# Mutations in an antibody Fv against a MarR family regulator

The target was a MarR family transcriptional regulator from Chloroflexota.

Target sequence: MARPDFFDVRQCVCAALRHADRAITQTYDEILAPSGLHITQFTLLAGLAQAAPISINRLAELMGMDRTTLTRNLGPLRQQGWVRVEEGEDHRVRVVTLTEEGKQVLAQAMPFWQQAQKQMIQQLGLEHVEALLAELSTAVESRH

Starting Fv, numbered sequentially along each chain: VH: QVQLQESGPGLVAPSQSLSITCTVSGFPLTKYEINWVRQPPGKGLEWLGMINRRGITSYNSALKSRLSISKDNSKSQVFLKMNSLHTDDTARYYCARDILGAAFYWGQGTTLTVSS VL: DIVLTQSPASLSASVGETVTITCRASGNLIFNLAWYQQKQGKSPQLLVYYIDLDLDGVPSRFSGSGSGTQYSLKINSLQPDDFGSYYCQHKSEDTATFGGGTKLEIK

Co-folded model of the target and the binder:
Amino acid sequence: MARPDFFDVRQCVCAALRHADRAITQTYDEILAPSGLHITQFTLLAGLAQAAPISINRLAELMGMDRTTLTRNLGPLRQQGWVRVEEGEDHRVRVVTLTEEGKQVLAQAMPFWQQAQKQMIQQLGLEHVEALLAELSTAVESRH
Amino acid sequence: QVQLQESGPGLVAPSQSLSITCTVSGFPLTKYEINWVRQPPGKGLEWLGMINRRGITSYNSALKSRLSISKDNSKSQVFLKMNSLHTDDTARYYCARDILGAAFYWGQGTTLTVSS
Amino acid sequence: DIVLTQSPASLSASVGETVTITCRASGNLIFNLAWYQQKQGKSPQLLVYYIDLDLDGVPSRFSGSGSGTQYSLKINSLQPDDFGSYYCQHKSEDTATFGGGTKLEIK
């Protein structure tokens, strides 16, 4: 009895990445929950801690987000008083800064993020985490 | 199996230049950063500089004017050059692969003696 | 630039004792602190990274801890093979720095 040829969707790189993203995001959000942050909020605040004051355009580049997605993600952080968005020296430029409250919530969240990172290393193994991050960086850099 | 092997001249006269080659295997230089460290006899570890996967370099500020790091990805080789050697540059020289931006996996090191 | 200050610079202890080596940073570290053992004539060997993460093949009697500017390596139940030098390390994106080292002598 002949078997039909199939496309195995697990062999689609894009589909596999989206599935892994959803699963890993859920894990990080669960571990971060006591901090009151989701992982996307944590990484945005951490990026600002390194780079602020920074223009919205520069922050979007830094975070690998389009401007619309970044603006949507900044809204709740601004409402909480964790970030501030103001005019720069050029009135057309919007500059993002991290407030003292934003620094405090990031500091409180840091131990939970460290726990999530350590869990990934323990679960996958150091060598596999290194290889994964290296290939993901290559995939991002190869985008045309 | 990750391996790093340093090779250099062993003995060099003062005022001359040093060239050490780090040959790596088990990983590609297009995906990993290499750091250089030295250790004078009986003394501690001193970071010299690094070259990242994209070929961008950074150096110890105290030594920056004398150092050059380069690589050949296709040969899996990284090169350390240091000019204007002094006897104080006598040390064991290591190359190391970065581990998750936090730690090093070390080569065996090669000894350089700067003496007339 | 972050400066790491290790203490003590040297330490003598007996087999079976527990010792603690400290590393103070000139500024807050987030995550990137490692500890190395170096035996005479050998390259450094990684014991602990990310402050407290163990490596396969490193005895469980070695443990790291700390936060902010204060970090420690604890060695429980010293063995004769534990003598040598110990270094802490901080790695940033484009620099690295080492503590001055601690020489551990077993009596």

All structures and effects on binding described here are a model's predictions, presumably reasonable but never measured.

## Heavy-chain L100->K / light-chain F31->L

Heavy-chain L100, in CDR-H3, rested against target I121, L126, V129 and E130, while light-chain F31, in CDR-L1, lay on target W113 and Q114. With both replaced, the design ranked far worse than the start, and the model could not place it reliably. Burying a charged lysine in a largely hydrophobic patch was probably costly, although the smaller side chain at 31 may have contributed.

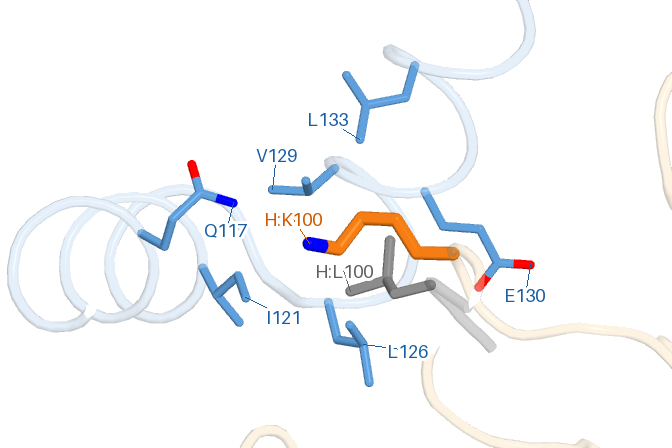
Heavy-chain L100->K near target I121, L126, V129 and E130, with the old side chain gray, the new one orange and target residues blue. These views use one predicted model apiece and draw its polar contacts as dashes; the description keeps to bonds found in a majority of the models.

## Light-chain D52->S / L55->V

In CDR-L2, D52 formed a salt bridge with target K118, and L55 grazed target L126. Mutating both left the ranking about the same, so the starting design was retained. S52 hydrogen-bonded to target Q114, V55 made no lasting contact, and light-chain I30 shifted from target M110 and Q114 to A49 and Q50. The salt bridge appeared replaceable.

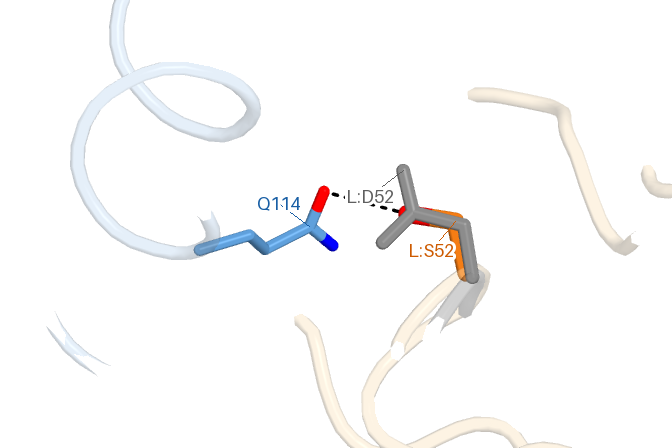
Light-chain D52->S near target Q114, with the old binder laid onto the new pose.

## Light-chain D52->T

The aspartate paired with target K118 was next changed alone, to threonine. This variant ranked better and became the best design so far. T52 only brushed target Q114, while light-chain I30 moved onto target A49 and Q50 and light-chain F31 reached M110. Much the same shift had brought no benefit in the previous trial, so the contacts did not fully explain the gain.

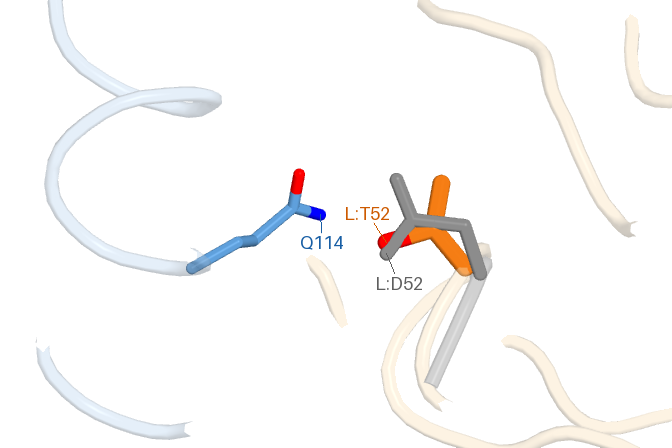
Light-chain D52->T near target Q114, with the old binder laid onto the new pose.

## Light-chain I30->L / F31->V

In CDR-L1, I30 now touched target A49 and Q50, and F31 touched target M110 and W113. The double mutant was far superior by the score and was carried forward. L30 kept the same partners, and V31 added target Q114 to those of the phenylalanine. A smaller side chain at 31 and different branching at 30 may have seated the loop better against the helices, but neither mutation was tested alone.

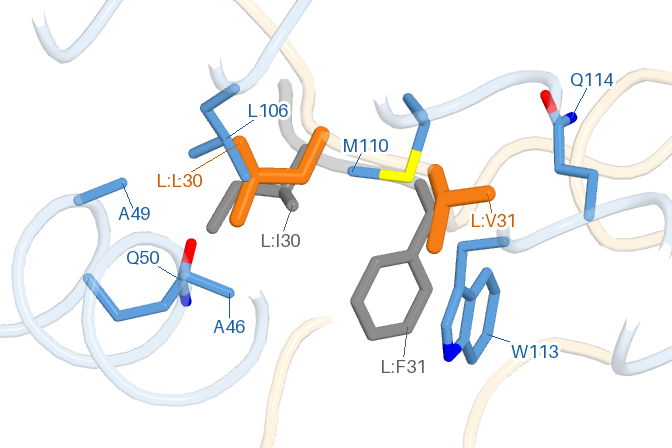
Light-chain I30->L / F31->V near target A49, Q50, M110, W113 and Q114.

## Heavy-chain R53->L / light-chain L30->I / V31->L / Y50->H

Heavy-chain R53, in CDR-H2, hydrogen-bonded to target T138 and the A134 backbone, touched S137 and paired with E141. Light-chain L30 and V31 held their CDR-L1 contacts, and Y50, in CDR-L2, met target W113 and Q114. The combination was predicted to destabilize the complex greatly and was discarded.

Heavy-chain L53 lost hold of the target. In the light chain, I30 left target A49 and Q50, L31 lost M110, and H50 lost W113. Leucine could not reproduce the arginine's polar bonds, a plausible cause among several.

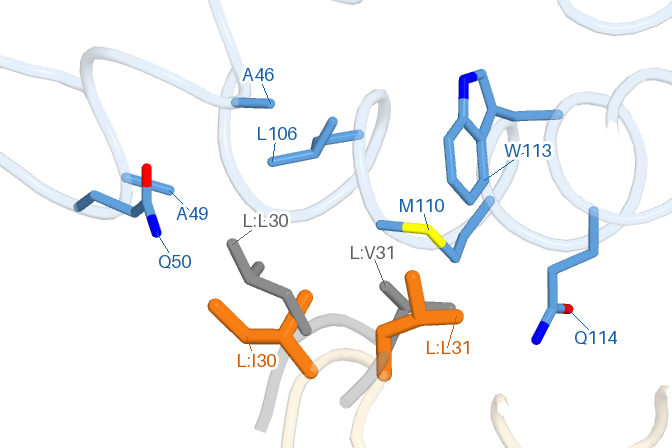
Light-chain V31->L / L30->I near target A49, Q50, M110, W113 and Q114.

## Heavy-chain I34->V / I99->L / light-chain V31->P / L53->D

Heavy-chain I34, in CDR-H1, had no regular target contact, and I99, in CDR-H3, touched target L126. Light-chain V31 lay on target M110, W113 and Q114, and L53, in CDR-L2, on Q114, Q117 and K118. By the model, the variant was far less likely to bind than the best design so far.

Heavy-chain L99 added target E130, but light-chain P31 lost W113 and light-chain D53 exchanged its packing for a salt bridge with K118. The new charge pair may have been poor compensation, and proline may have distorted CDR-L1.

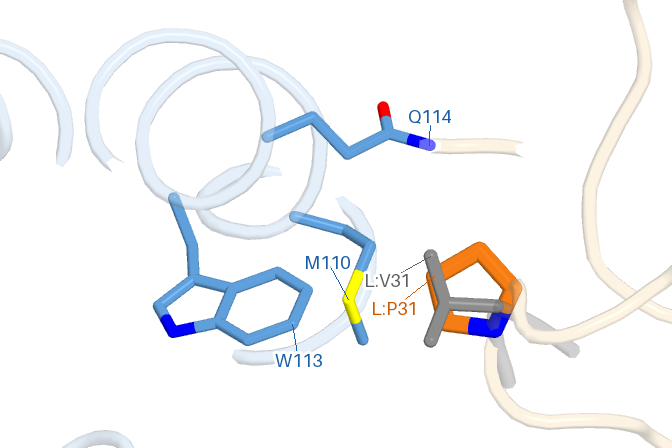
Light-chain V31->P near target M110, W113 and Q114.

## Heavy-chain D98->V

D98, in CDR-H3, made only glancing contact with target E130. Valine here was expected to hurt severely and was not kept. V98 had no lasting target contact, and heavy-chain R53 lost its bond to the target A134 backbone, although salt bridges appeared elsewhere. The contacts hardly explained so large a penalty; the aspartate may have supported the loop's shape.

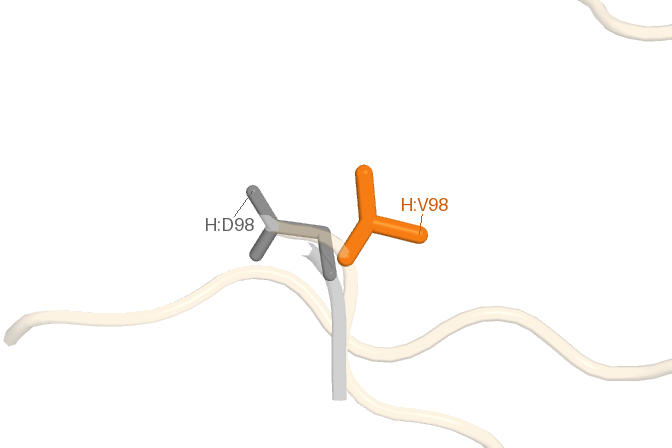
Heavy-chain D98->V, with no target residue close enough to be drawn.

## Light-chain L53->F

L53 lay along target Q114, Q117 and K118. Phenylalanine made no appreciable difference to the score, and leucine stayed. The larger ring also reached target I121, but light-chain T52 lost a hydrogen bond it had been making to Q114, so gain and loss may have cancelled.

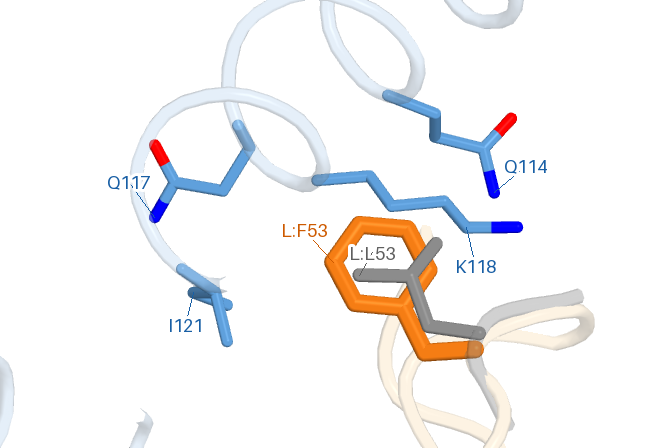
Light-chain L53->F near target Q114, Q117, K118 and I121.

## Heavy-chain D98->W

The aspartate at the edge of target E130 was this time replaced by tryptophan. The design ranked worse, though by less than with valine. W98 still only skimmed E130, and its heavy-chain neighbour I99 moved from target L126 to E130. The cost of both a small and a large hydrophobic residue suggested a structural role for the aspartate.

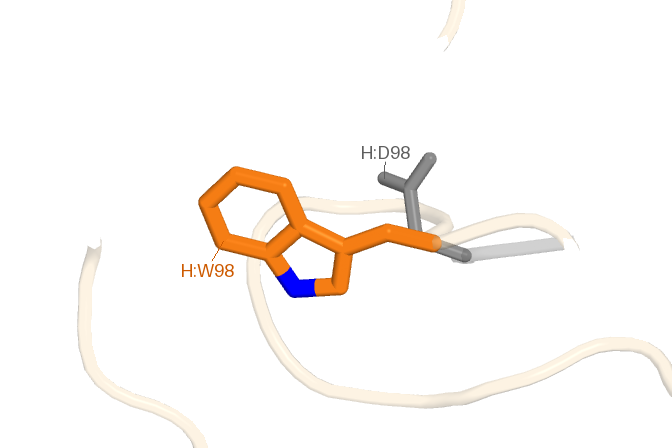
Heavy-chain D98->W, with no target residue near enough to be shown.

## Light-chain L30->P / T52->R

L30 sat against target A49 and Q50, and T52 hydrogen-bonded to target Q114. The pair of mutations proved far inferior by the score. R52 preserved the hydrogen bond, but P30 left A49 and Q50 and only grazed M110, while light-chain V31 lost Q114. Proline probably lacked leucine's reach, though an arginine near target K118 may also have been unfavourable.

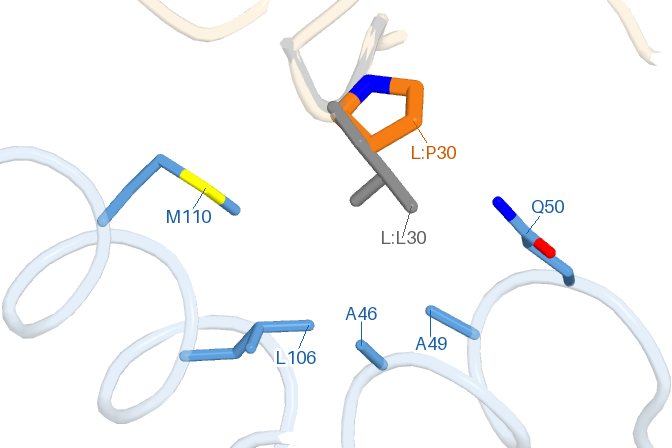
Light-chain L30->P near target A49, Q50 and M110.

## Heavy-chain K31->N / R53->N / light-chain Y49->M / L53->H

Heavy-chain K31, in CDR-H1, engaged target A134, E135 and T138, and R53 spanned A134 to E141. Light-chain framework residue Y49 touched target I121, and L53 covered Q114, Q117 and K118. Together the mutations ranked far worse, and no dependable complex emerged. Short, neutral asparagines could not supply the salt bridges to target E135 and E141, a likely but unisolated cause.

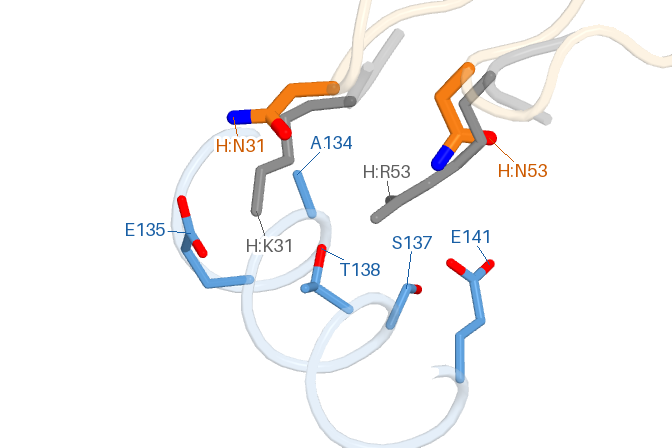
Heavy-chain K31->N / R53->N near target A134, E135, T138 and E141, with the variant laid onto the earlier design's pose.

## Light-chain D54->L

D54, in CDR-L2, had no persistent contact with the target. Leucine was expected neither to help nor to hurt, and was not adopted. It too stayed clear of the target, which probably explained the tolerance for so different a side chain.

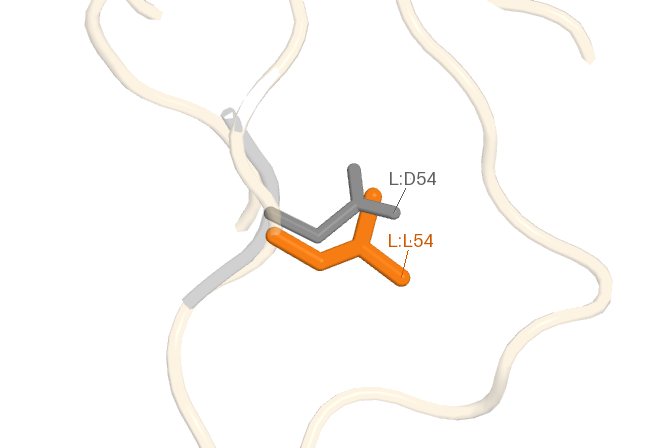
Light-chain D54->L, with no target residue within drawing range.

## Heavy-chain F104->Y / light-chain L53->F

Heavy-chain F104, in CDR-H3, did not regularly touch the target, whereas light-chain L53 met target Q114, Q117 and K118. The variant was inferior to the best design so far by the score. F53 again reached target I121, Y104 brushed E127, and heavy-chain L100 traded E130 for I121. Since L53->F alone had been neutral, the tyrosine was the likelier cause, perhaps because its hydroxyl disturbed CDR-H3.

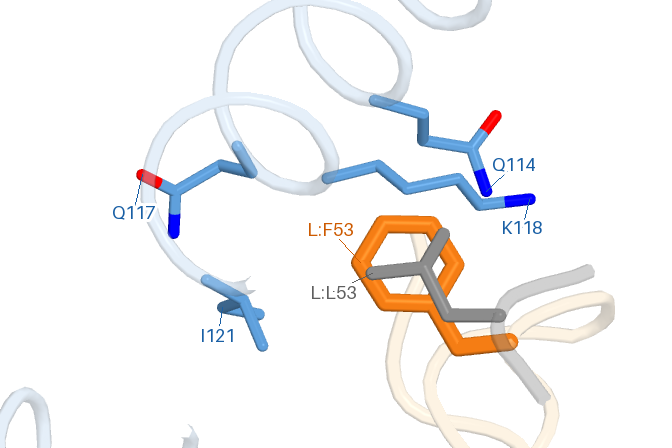
Light-chain L53->F beside target Q114, Q117, K118 and I121.

## Heavy-chain K31->E / R54->Y

K31 paired with target E135, hydrogen-bonded to T138 and touched A134, while R54, in CDR-H2, leaned on target E141. The model judged the double mutant much less likely to bind. Y54 kept the contact with E141 and added a hydrogen bond, but E31 placed a negative charge beside target E135. Turning attraction into repulsion was the most plausible reason.

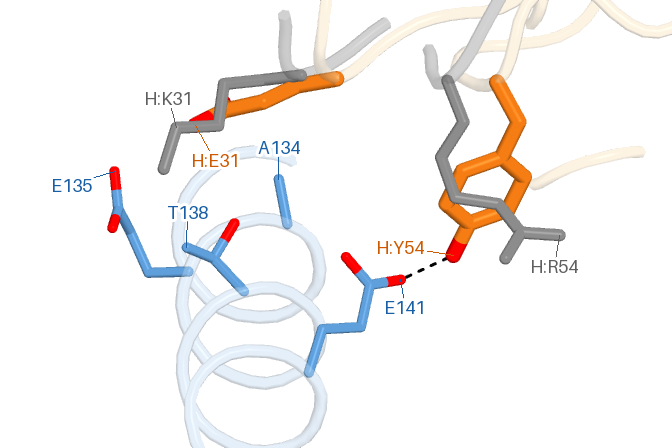
Heavy-chain K31->E / R54->Y near target A134, E135, T138 and E141.

## Heavy-chain T30->S / light-chain I51->T / L53->F / T95->S

Heavy-chain T30 (CDR-H1) and light-chain T95 (CDR-L3) lacked lasting target contacts. In CDR-L2, I51 grazed target Q114, and L53 lay on Q114, Q117 and K118. This set was predicted to stabilize the complex and became the best design so far.

Neither serine engaged the target, and T51 remained marginal. In the light chain, F53 reached target I121, L30 gained M110 and Y49 gained L126, while V31 lost W113. Because L53->F had been neutral alone, the other mutations presumably contributed, but the contacts did not show how.

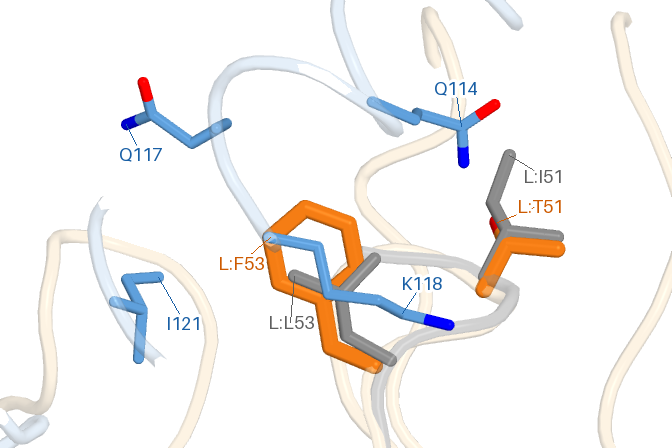
Light-chain L53->F / I51->T near target Q114, Q117, K118 and I121.

## Heavy-chain Y32->K / light-chain L30->I / Y50->F / F53->L

Heavy-chain Y32, in CDR-H1, touched target A134. Light-chain L30 covered target A49, Q50 and M110, Y50 met W113 and Q114, and F53 stretched from Q114 to I121. These mutations were expected to hurt substantially and were dropped.

Heavy-chain K32 paired with target E130, but heavy-chain R53 lost A134 and S137. In the light chain, F50 kept its contacts, I30 exchanged target Q50 for L106, and L53 retained only Q114. Losses on both chains apparently outweighed the new salt bridge.

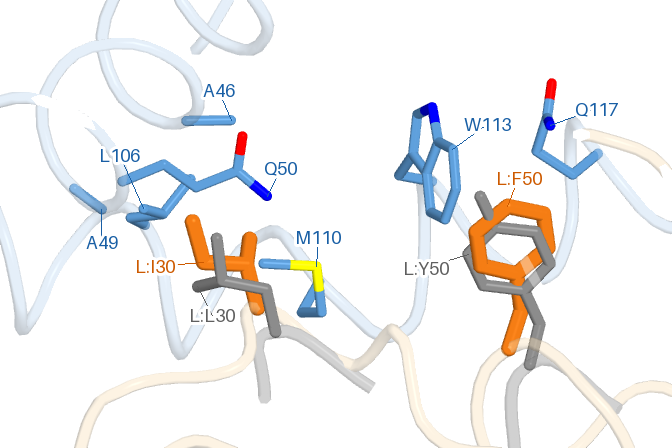
Light-chain L30->I / Y50->F near target A49, Q50, L106, M110 and W113.

## Heavy-chain Y32->F / R97->T / I99->V / light-chain T51->L

Heavy-chain Y32 touched target A134, R97 in CDR-H3 formed a salt bridge with E130, and I99 rested on L126. Light-chain T51 only skimmed target Q114. The variant ranked far worse, and its position on the target was uncertain. Losing the arginine's charge was the most drastic chemical change and a reasonable suspect, though it was never tested separately.

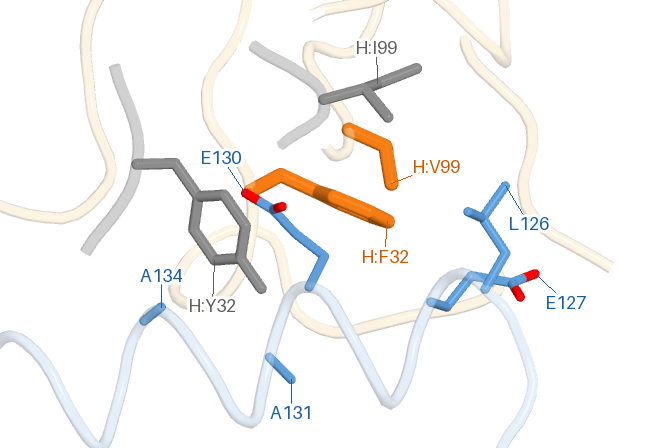
Heavy-chain I99->V / Y32->F near target L126, E130 and A134.

## The final design and the target's preferences

The best design overall carried heavy-chain T30->S and light-chain I30->L / F31->V / I51->T / D52->T / L53->F / T95->S. It ranked far better than the start, and its interface was predicted with confidence.

Final sequence: VH: QVQLQESGPGLVAPSQSLSITCTVSGFPLSKYEINWVRQPPGKGLEWLGMINRRGITSYNSALKSRLSISKDNSKSQVFLKMNSLHTDDTARYYCARDILGAAFYWGQGTTLTVSS VL: DIVLTQSPASLSASVGETVTITCRASGNLLVNLAWYQQKQGKSPQLLVYYTTFDLDGVPSRFSGSGSGTQYSLKINSLQPDDFGSYYCQHKSEDSATFGGGTKLEIK

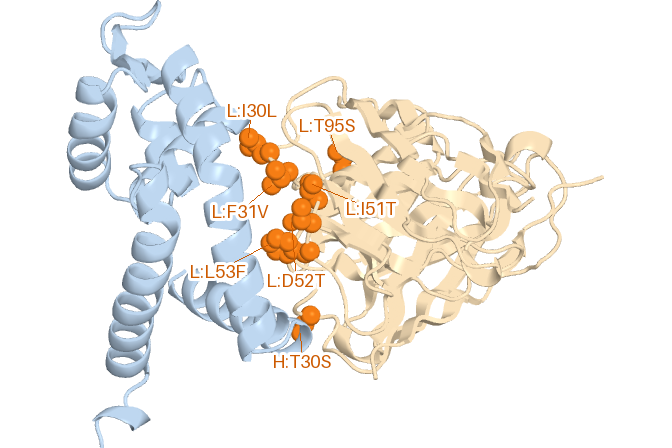
The whole final complex, with the target pale blue, the binder pale orange and side chains that differ from the start as orange spheres.

The predictions favored long, positive side chains against the target's acidic helix: heavy-chain R97 at E130, K31 at E135, and R53 at E141, where it also hydrogen-bonded to T138 and the A134 backbone. Beside them, heavy-chain I99 and L100 and light-chain Y49 supplied hydrophobic cover for target L126.

On the light chain, the model favored leucine at 30 against target A49, Q50 and M110, together with a compact valine at 31 against M110 and Q114. Y50 covered target W113, a neutral threonine at 52 outranked aspartate, and leucine or phenylalanine at 53 suited the surface from Q114 to K118.

The predictions argued most directly against hydrophobic replacements for heavy-chain D98. Evidence from combined mutations also counted against removing or reversing the heavy chain's salt-bridging charges, placing a charge at heavy-chain 100, introducing proline at light-chain 30 or 31, and giving up light-chain packing for a salt bridge with target K118.